Mutating a minibinder against a proteasome protein from Candidatus Thermoplasmatota

The binder covers a helix and a neighboring strand on a proteasome protein from Candidatus Thermoplasmatota. Together they present a hydrophobic patch with a polar, partly charged rim.

Target sequence: MRVARGLIRLAMEIARNAHPREFLGFLREKDGVVKEIQIIPGTVTTGSSAFFRSIMKPIDFHIVGSIHSHPSGSVEPSPEDLITFSRTGKLHIIVAYPYCEDCWAAYDREGRPVQVELVD

Starting binder, 70 residues: QKYIKFDRGGLSLYVDDDNNIPFKVTALVPGVTYTFSVDEEKDEVTFRVTEDGEVDEFTIPASSLNFKKQ

Binder Tyr34, Phe36 and Val38, in strand 4, pair through backbone hydrogen bonds with target Ile39, Ile37 and Lys35, while binder strand 3 meets the helix. All structures and binding effects here are computed predictions, plausible but unmeasured.

1. Y34V with F67Y is predicted to destabilize the complex greatly. Val34 keeps the strand pairing but loses target Pro41. Loop residue Tyr67 leaves target Glu13 and picks up Met12, Cys100 and Glu101, apparently without compensating. The starting sequence remains the working design.

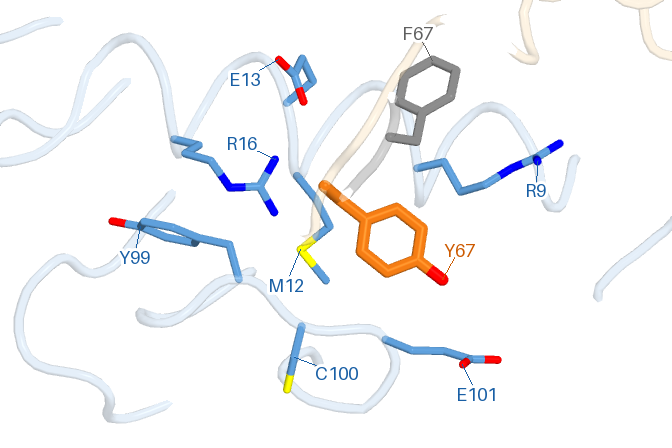
F67Y, with the old side chain gray, the new one orange, and target residues including Arg9, Met12 and Glu13 blue. Each close-up shows one of several predicted models, with close polar atoms joined by dashes; some don't hold up in repeat predictions, and the text doesn't count them.

2. P22S, A27E and F67Y give a mutant predicted to bind more tightly, and it becomes the working design. Binder positions 22 and 27 make no lasting target contact before or after, and Tyr67 lies against target Arg9 and Glu13 as phenylalanine does. The contacts do not explain the gain.

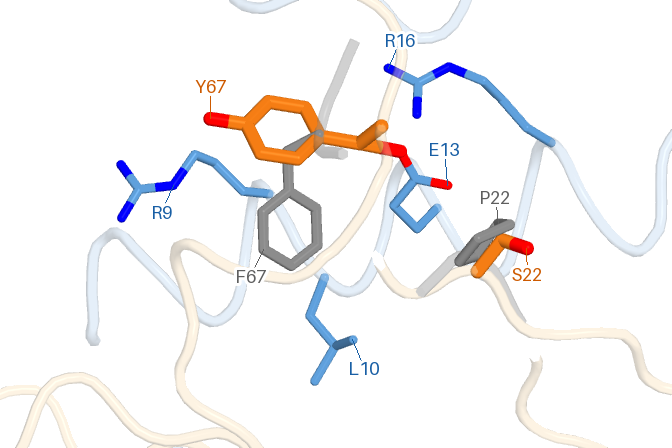
F67Y and P22S, with target Arg9, Leu10, Glu13 and Arg16.

3. F23I, T35I and A62L leave predicted binding about unchanged and are not kept. In strand 3, Ile23 loses the ring's packing against target Ile14 and Asn17. Ile35 adds target Arg28 and Gln38, and Leu62 reaches target Gly6, so gains and losses may cancel.

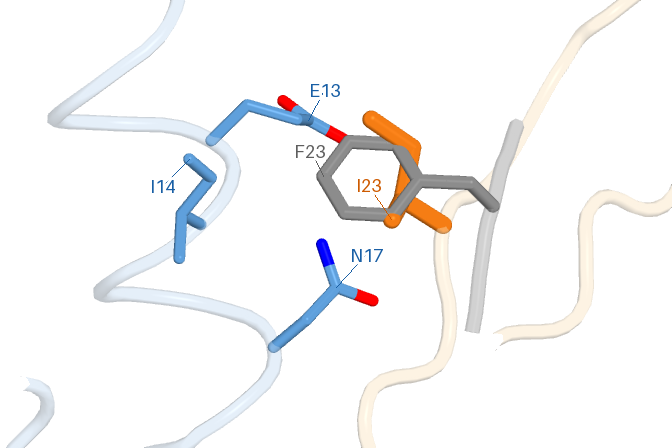
F23I beside target Glu13, Ile14 and Asn17.

4. With T35H, F36M and Q70A, the mutant is far less likely to bind, by the model. Met36 still meets target Leu10, Ile14 and Ile39, but a flexible chain may fill this patch less well than a ring. His35 gains neighbors, Ala70 stays peripheral, and binder Ser37 loses its hydrogen bond to target Glu36.

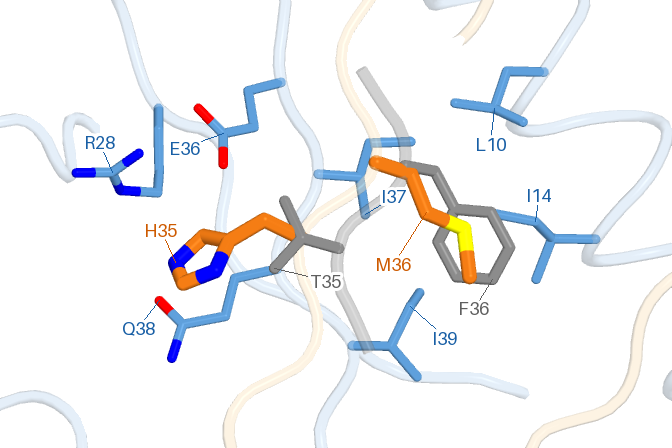
F36M and T35H, with target Leu10, Ile14, Arg28, Glu36 and Ile39.

5. The Y34M, Y67F, Q70H mutant is predicted to bind more weakly. Met34 holds target Ile39 but not Pro41, Phe67 loses target Glu13, and His70 has no stable partner. Aromatic rings stack well on proline, so removing Tyr34 plausibly contributes.

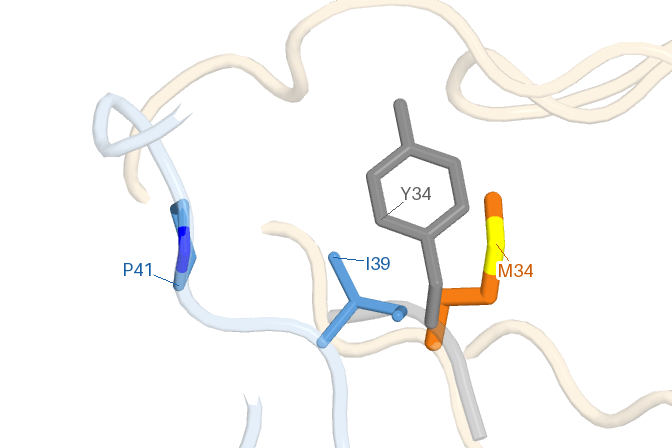
Y34M beside target Ile39 and Pro41.

6. Y34E and Y67F are predicted to destabilize the complex severely. The mutant cannot be placed reliably, so its contacts are unknown. Glutamate would bring a charge to target Ile39 and Pro41, probably a poor match for these nonpolar side chains.

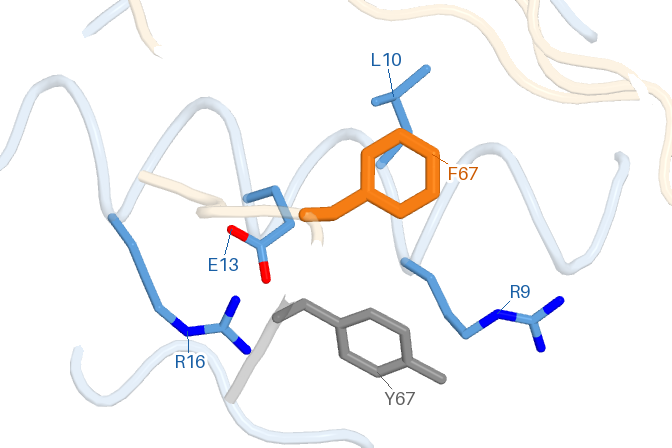
Y67F laid onto the working design's pose, with target Arg9, Leu10, Glu13 and Arg16.

7. For F23L, Y34F and R48A, the prediction is much weaker binding. Leu23 stops packing against target Asn17, and Ala48 gives up a marginal contact with target Glu36. Phe34 keeps its backbone bond but no longer rests on target Ile39 or Pro41, hinting that tyrosine's hydroxyl helps seat the ring.

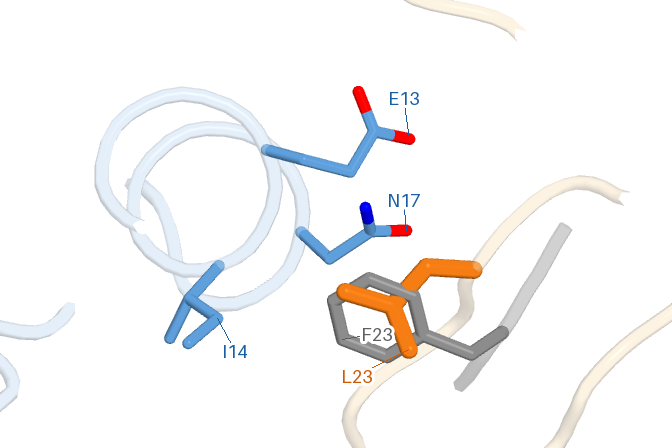
F23L beside target Glu13, Ile14 and Asn17.

8. F36V, L65F and K68V make binding less likely, by the model. The short Val36 reaches target Leu10 but not Ile14 or Ile39, and Val68 loses a backbone hydrogen bond to target Arg16. Phe65 settles against target Leu10 and Glu13, which seems insufficient to make up the difference.

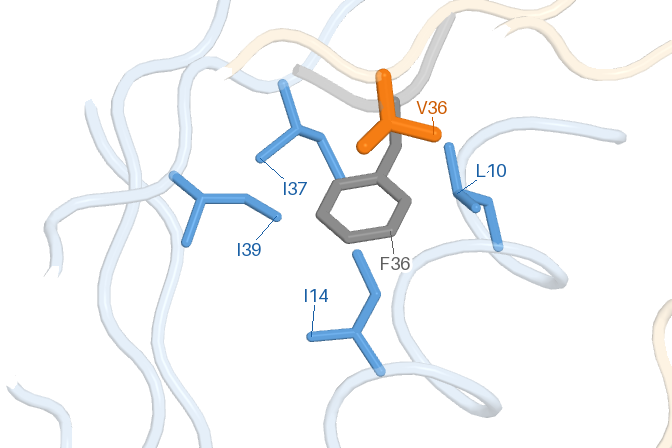
F36V among target Leu10, Ile14, Ile37 and Ile39.

9. The F36S, Y67N mutant is predicted to bind far more weakly. Ser36 loses target Ile14 and Ile39, and Asn67 comes away from target Arg9 and Glu13. Small polar side chains probably leave bare the surfaces the rings cover, despite some new packing elsewhere.

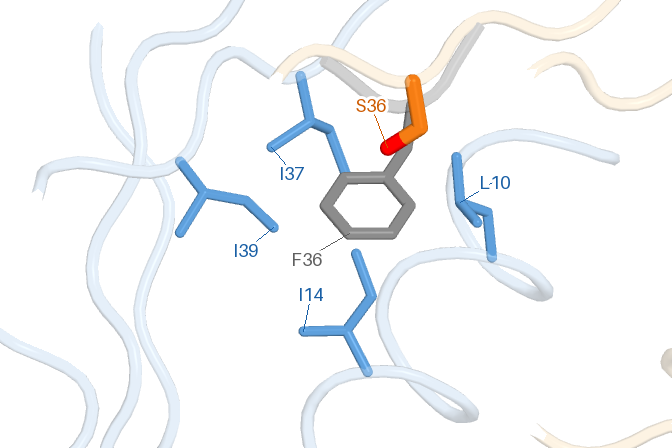
F36S among target Leu10, Ile14, Ile37 and Ile39.

10. S37G with L65I is about as likely to bind as the working design, by the model, and is not adopted. Gly37 loses the hydrogen bond to target Glu36, while Ile65, like leucine, only grazes target Leu10. That bond looks dispensable, so its loss probably does not account for mutant 4.

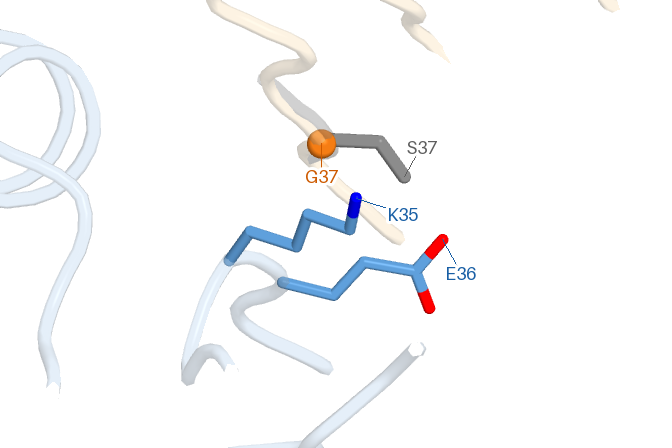
S37G beside target Lys35 and Glu36.

11. F36L and Q70K are predicted to destabilize the complex. Leu36 retains target Leu10, Ile14 and Ile39, and the Ser37 hydrogen bond disappears. Since Lys70 gives up only a faint contact with target Cys100, the likelier cause is that leucine fills the patch less fully than phenylalanine.

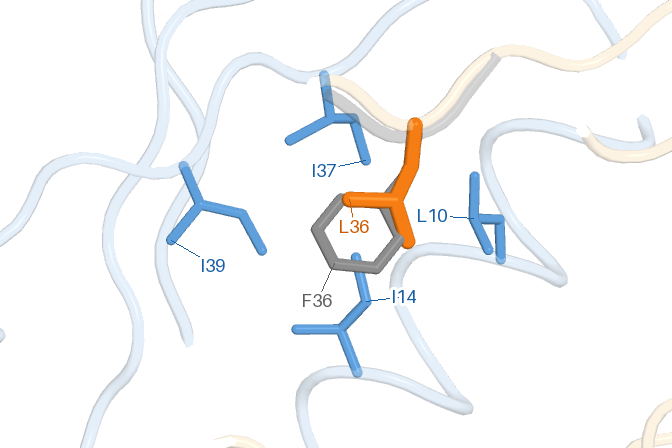
F36L among target Leu10, Ile14, Ile37 and Ile39.

12. With F36W, R48T and K68R, the model finds binding much less likely. No dependable structure emerges to show the new contacts. Tryptophan may be too bulky for the space between the target's helix and strand, although the other mutations could contribute.

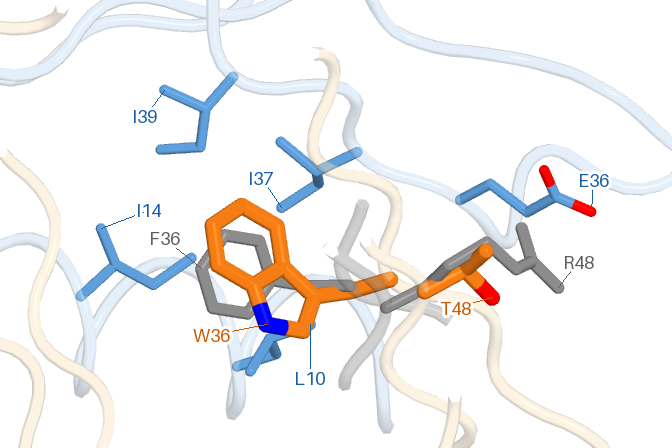
F36W and R48T, with target Leu10, Ile14, Glu36 and Ile39.

13. F36V plus E40I is predicted to destabilize the complex greatly. The binder's placement is uncertain. Besides removing the Phe36 ring, this mutant replaces a loop glutamate that lies against target Ala4 and Asp120, a partly charged setting that may not suit isoleucine.

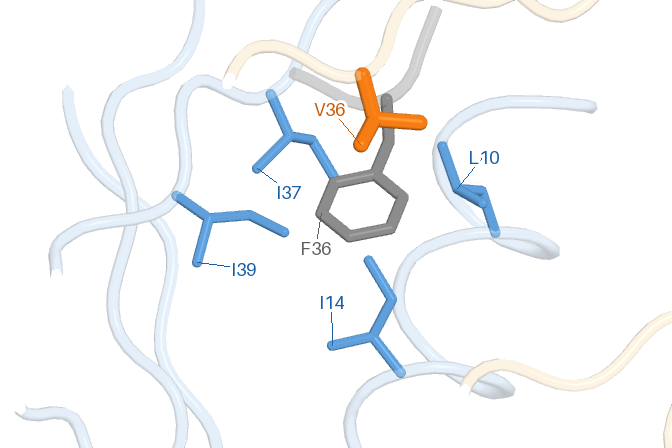
F36V with target Leu10, Ile14, Ile37 and Ile39.

14. P30K, Y34F and F36I yield a mutant predicted to bind much more weakly. The binder shifts, and neither Lys30 nor Phe34 holds on to target Pro41. Ile36 keeps phenylalanine's neighbors, suggesting that touching the same residues need not mean fitting equally well.

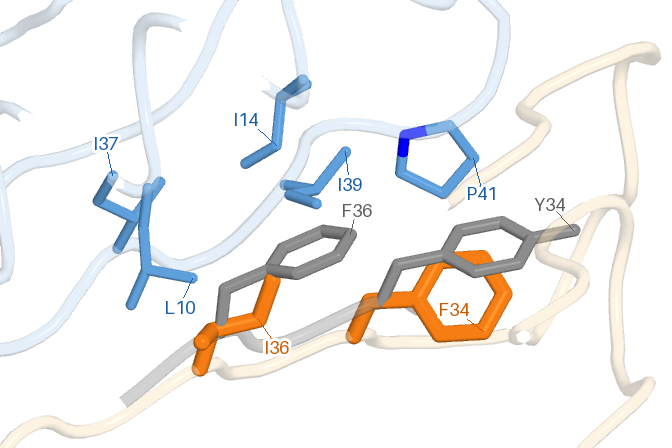
F36I and Y34F, with target Leu10, Ile14, Ile39 and Pro41.

15. The Y34F, S37N, Q70L mutant is far less likely to bind, by the model. It has no trustworthy pose, so contacts offer no explanation. Y34F has now appeared in three large predicted losses, always with other mutations, so it may be less conservative than it looks.

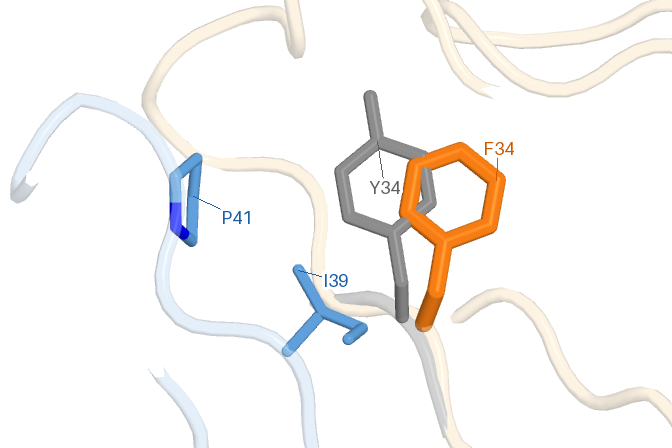
Y34F with target Ile39 and Pro41.

16. L28W and K68Y are predicted to stabilize the complex, and both join the working design. In its loop, Trp28 keeps leucine's contacts with target Ile39 and Pro41 and extends to Ile14. Tyr68 loses the backbone bond to target Arg16 and finds no steady partner. Broader hydrophobic coverage by the indole is the likelier cause, though it is not tested alone.

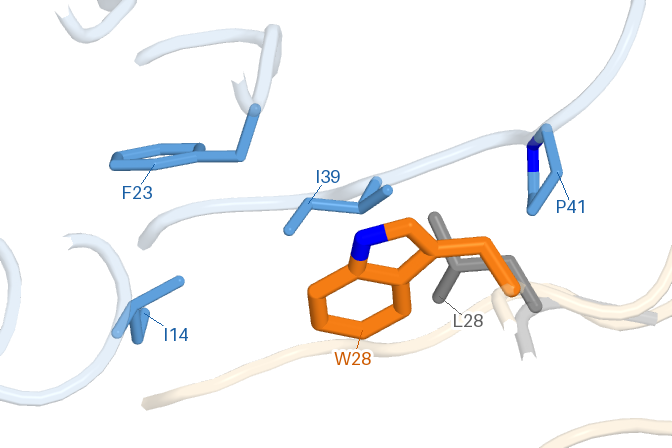
L28W among target Ile14, Phe23, Ile39 and Pro41.

17. With W28L, A62L and K69N, the binder is predicted to bind more weakly. Leu28 touches target Pro41 but loses Ile14 and Ile39, and binder Glu40 trades its salt bridge with target Lys35 for hydrogen bonds to the target backbone. Leu62 gains target Gly6, and position 69 stays off the interface. The result supports a role for Trp28.

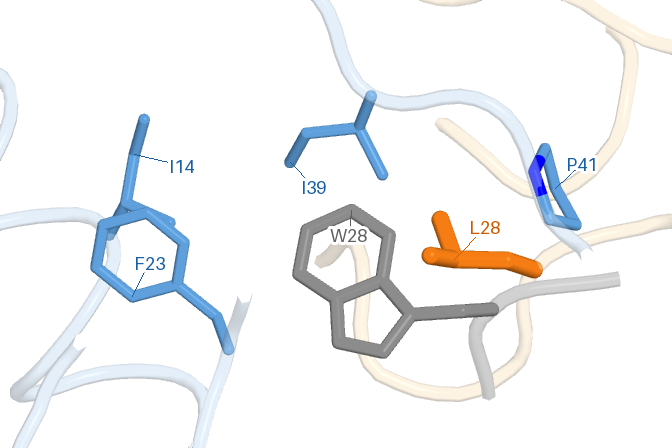
W28L among target Ile14, Phe23, Ile39 and Pro41.

18. K24Y, F36M and Y67E are predicted to destabilize the complex. Glu67 forms a salt bridge with target Arg9, and position 24 still only brushes target Asn17. However, binder Met36 and Trp28 both lose target Ile14, and Tyr34 loses target Pro41. Looser hydrophobic packing appears to outweigh the new charge pair.

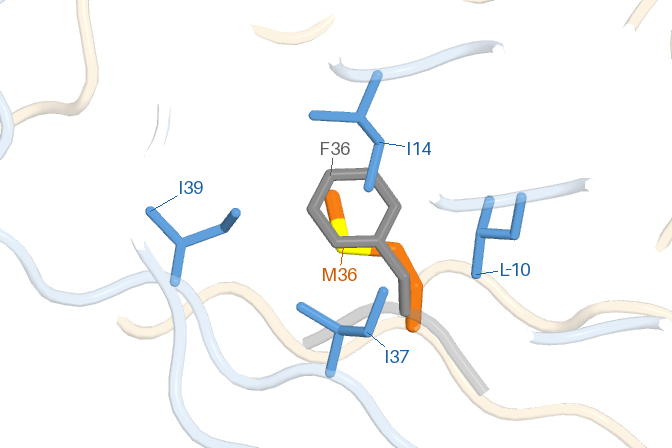
F36M among target Leu10, Ile14, Ile37 and Ile39.

19. Y34V with S37T is less likely to bind, by the model. Thr37 preserves serine's hydrogen bond to target Glu36, whereas Val34 keeps only its backbone pairing and loses the packing against target Ile39 and Pro41. Binder Trp28 also slips off target Ile14, so Tyr34 may help support it.

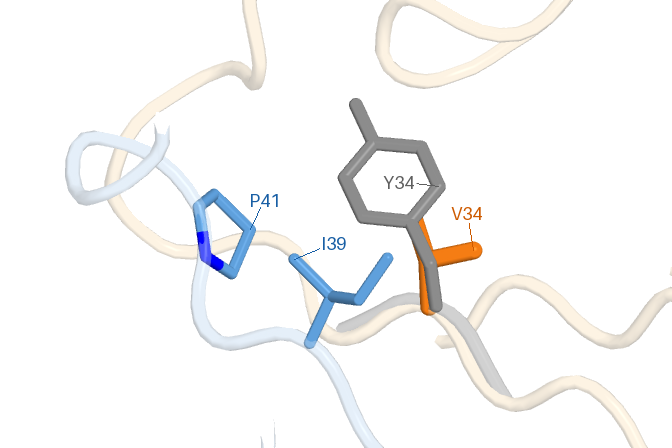
Y34V beside target Ile39 and Pro41.

The best design overall is mutant 16, which carries P22S, A27E, L28W, F67Y and K68Y. It is predicted to bind more tightly than the start, with a confidently modelled interface.

Final sequence: QKYIKFDRGGLSLYVDDDNNISFKVTEWVPGVTYTFSVDEEKDEVTFRVTEDGEVDEFTIPASSLNYYKQ

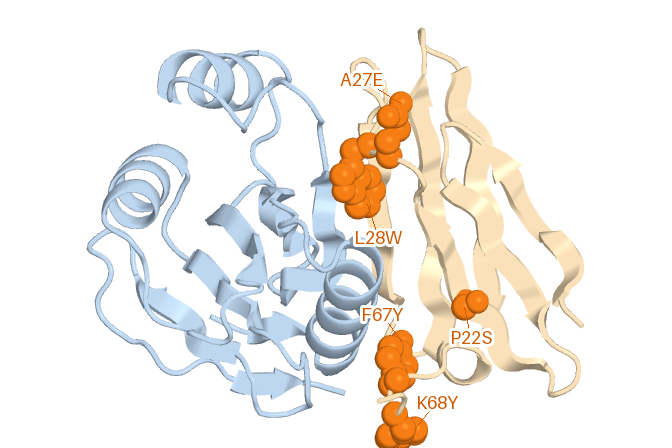
The final complex, with the target pale blue, the binder pale orange and the side chains that differ from the start as orange spheres.

The predictions favor a binder that pairs with the target's strand through positions 34, 36 and 38 and covers the adjoining hydrophobic patch with aromatic rings. They prefer Phe36 against target Leu10, Ile14 and Ile39, Tyr34 against target Ile39 and Pro41, and Trp28 spanning target Ile14, Ile39 and Pro41. Binder Phe23 and Tyr67 line the target helix, Val38 and Val45 cover target Leu10, and Glu40 pairs with target Lys35. Binder positions 23, 35, 37 and 65 appear to tolerate some change.

The predictions disfavor smaller, more flexible or bulkier side chains at binder position 36, every replacement tried for Tyr34, including phenylalanine, and rim contacts gained at the expense of central packing. Because every mutant combines mutations, these preferences for individual positions remain inferences.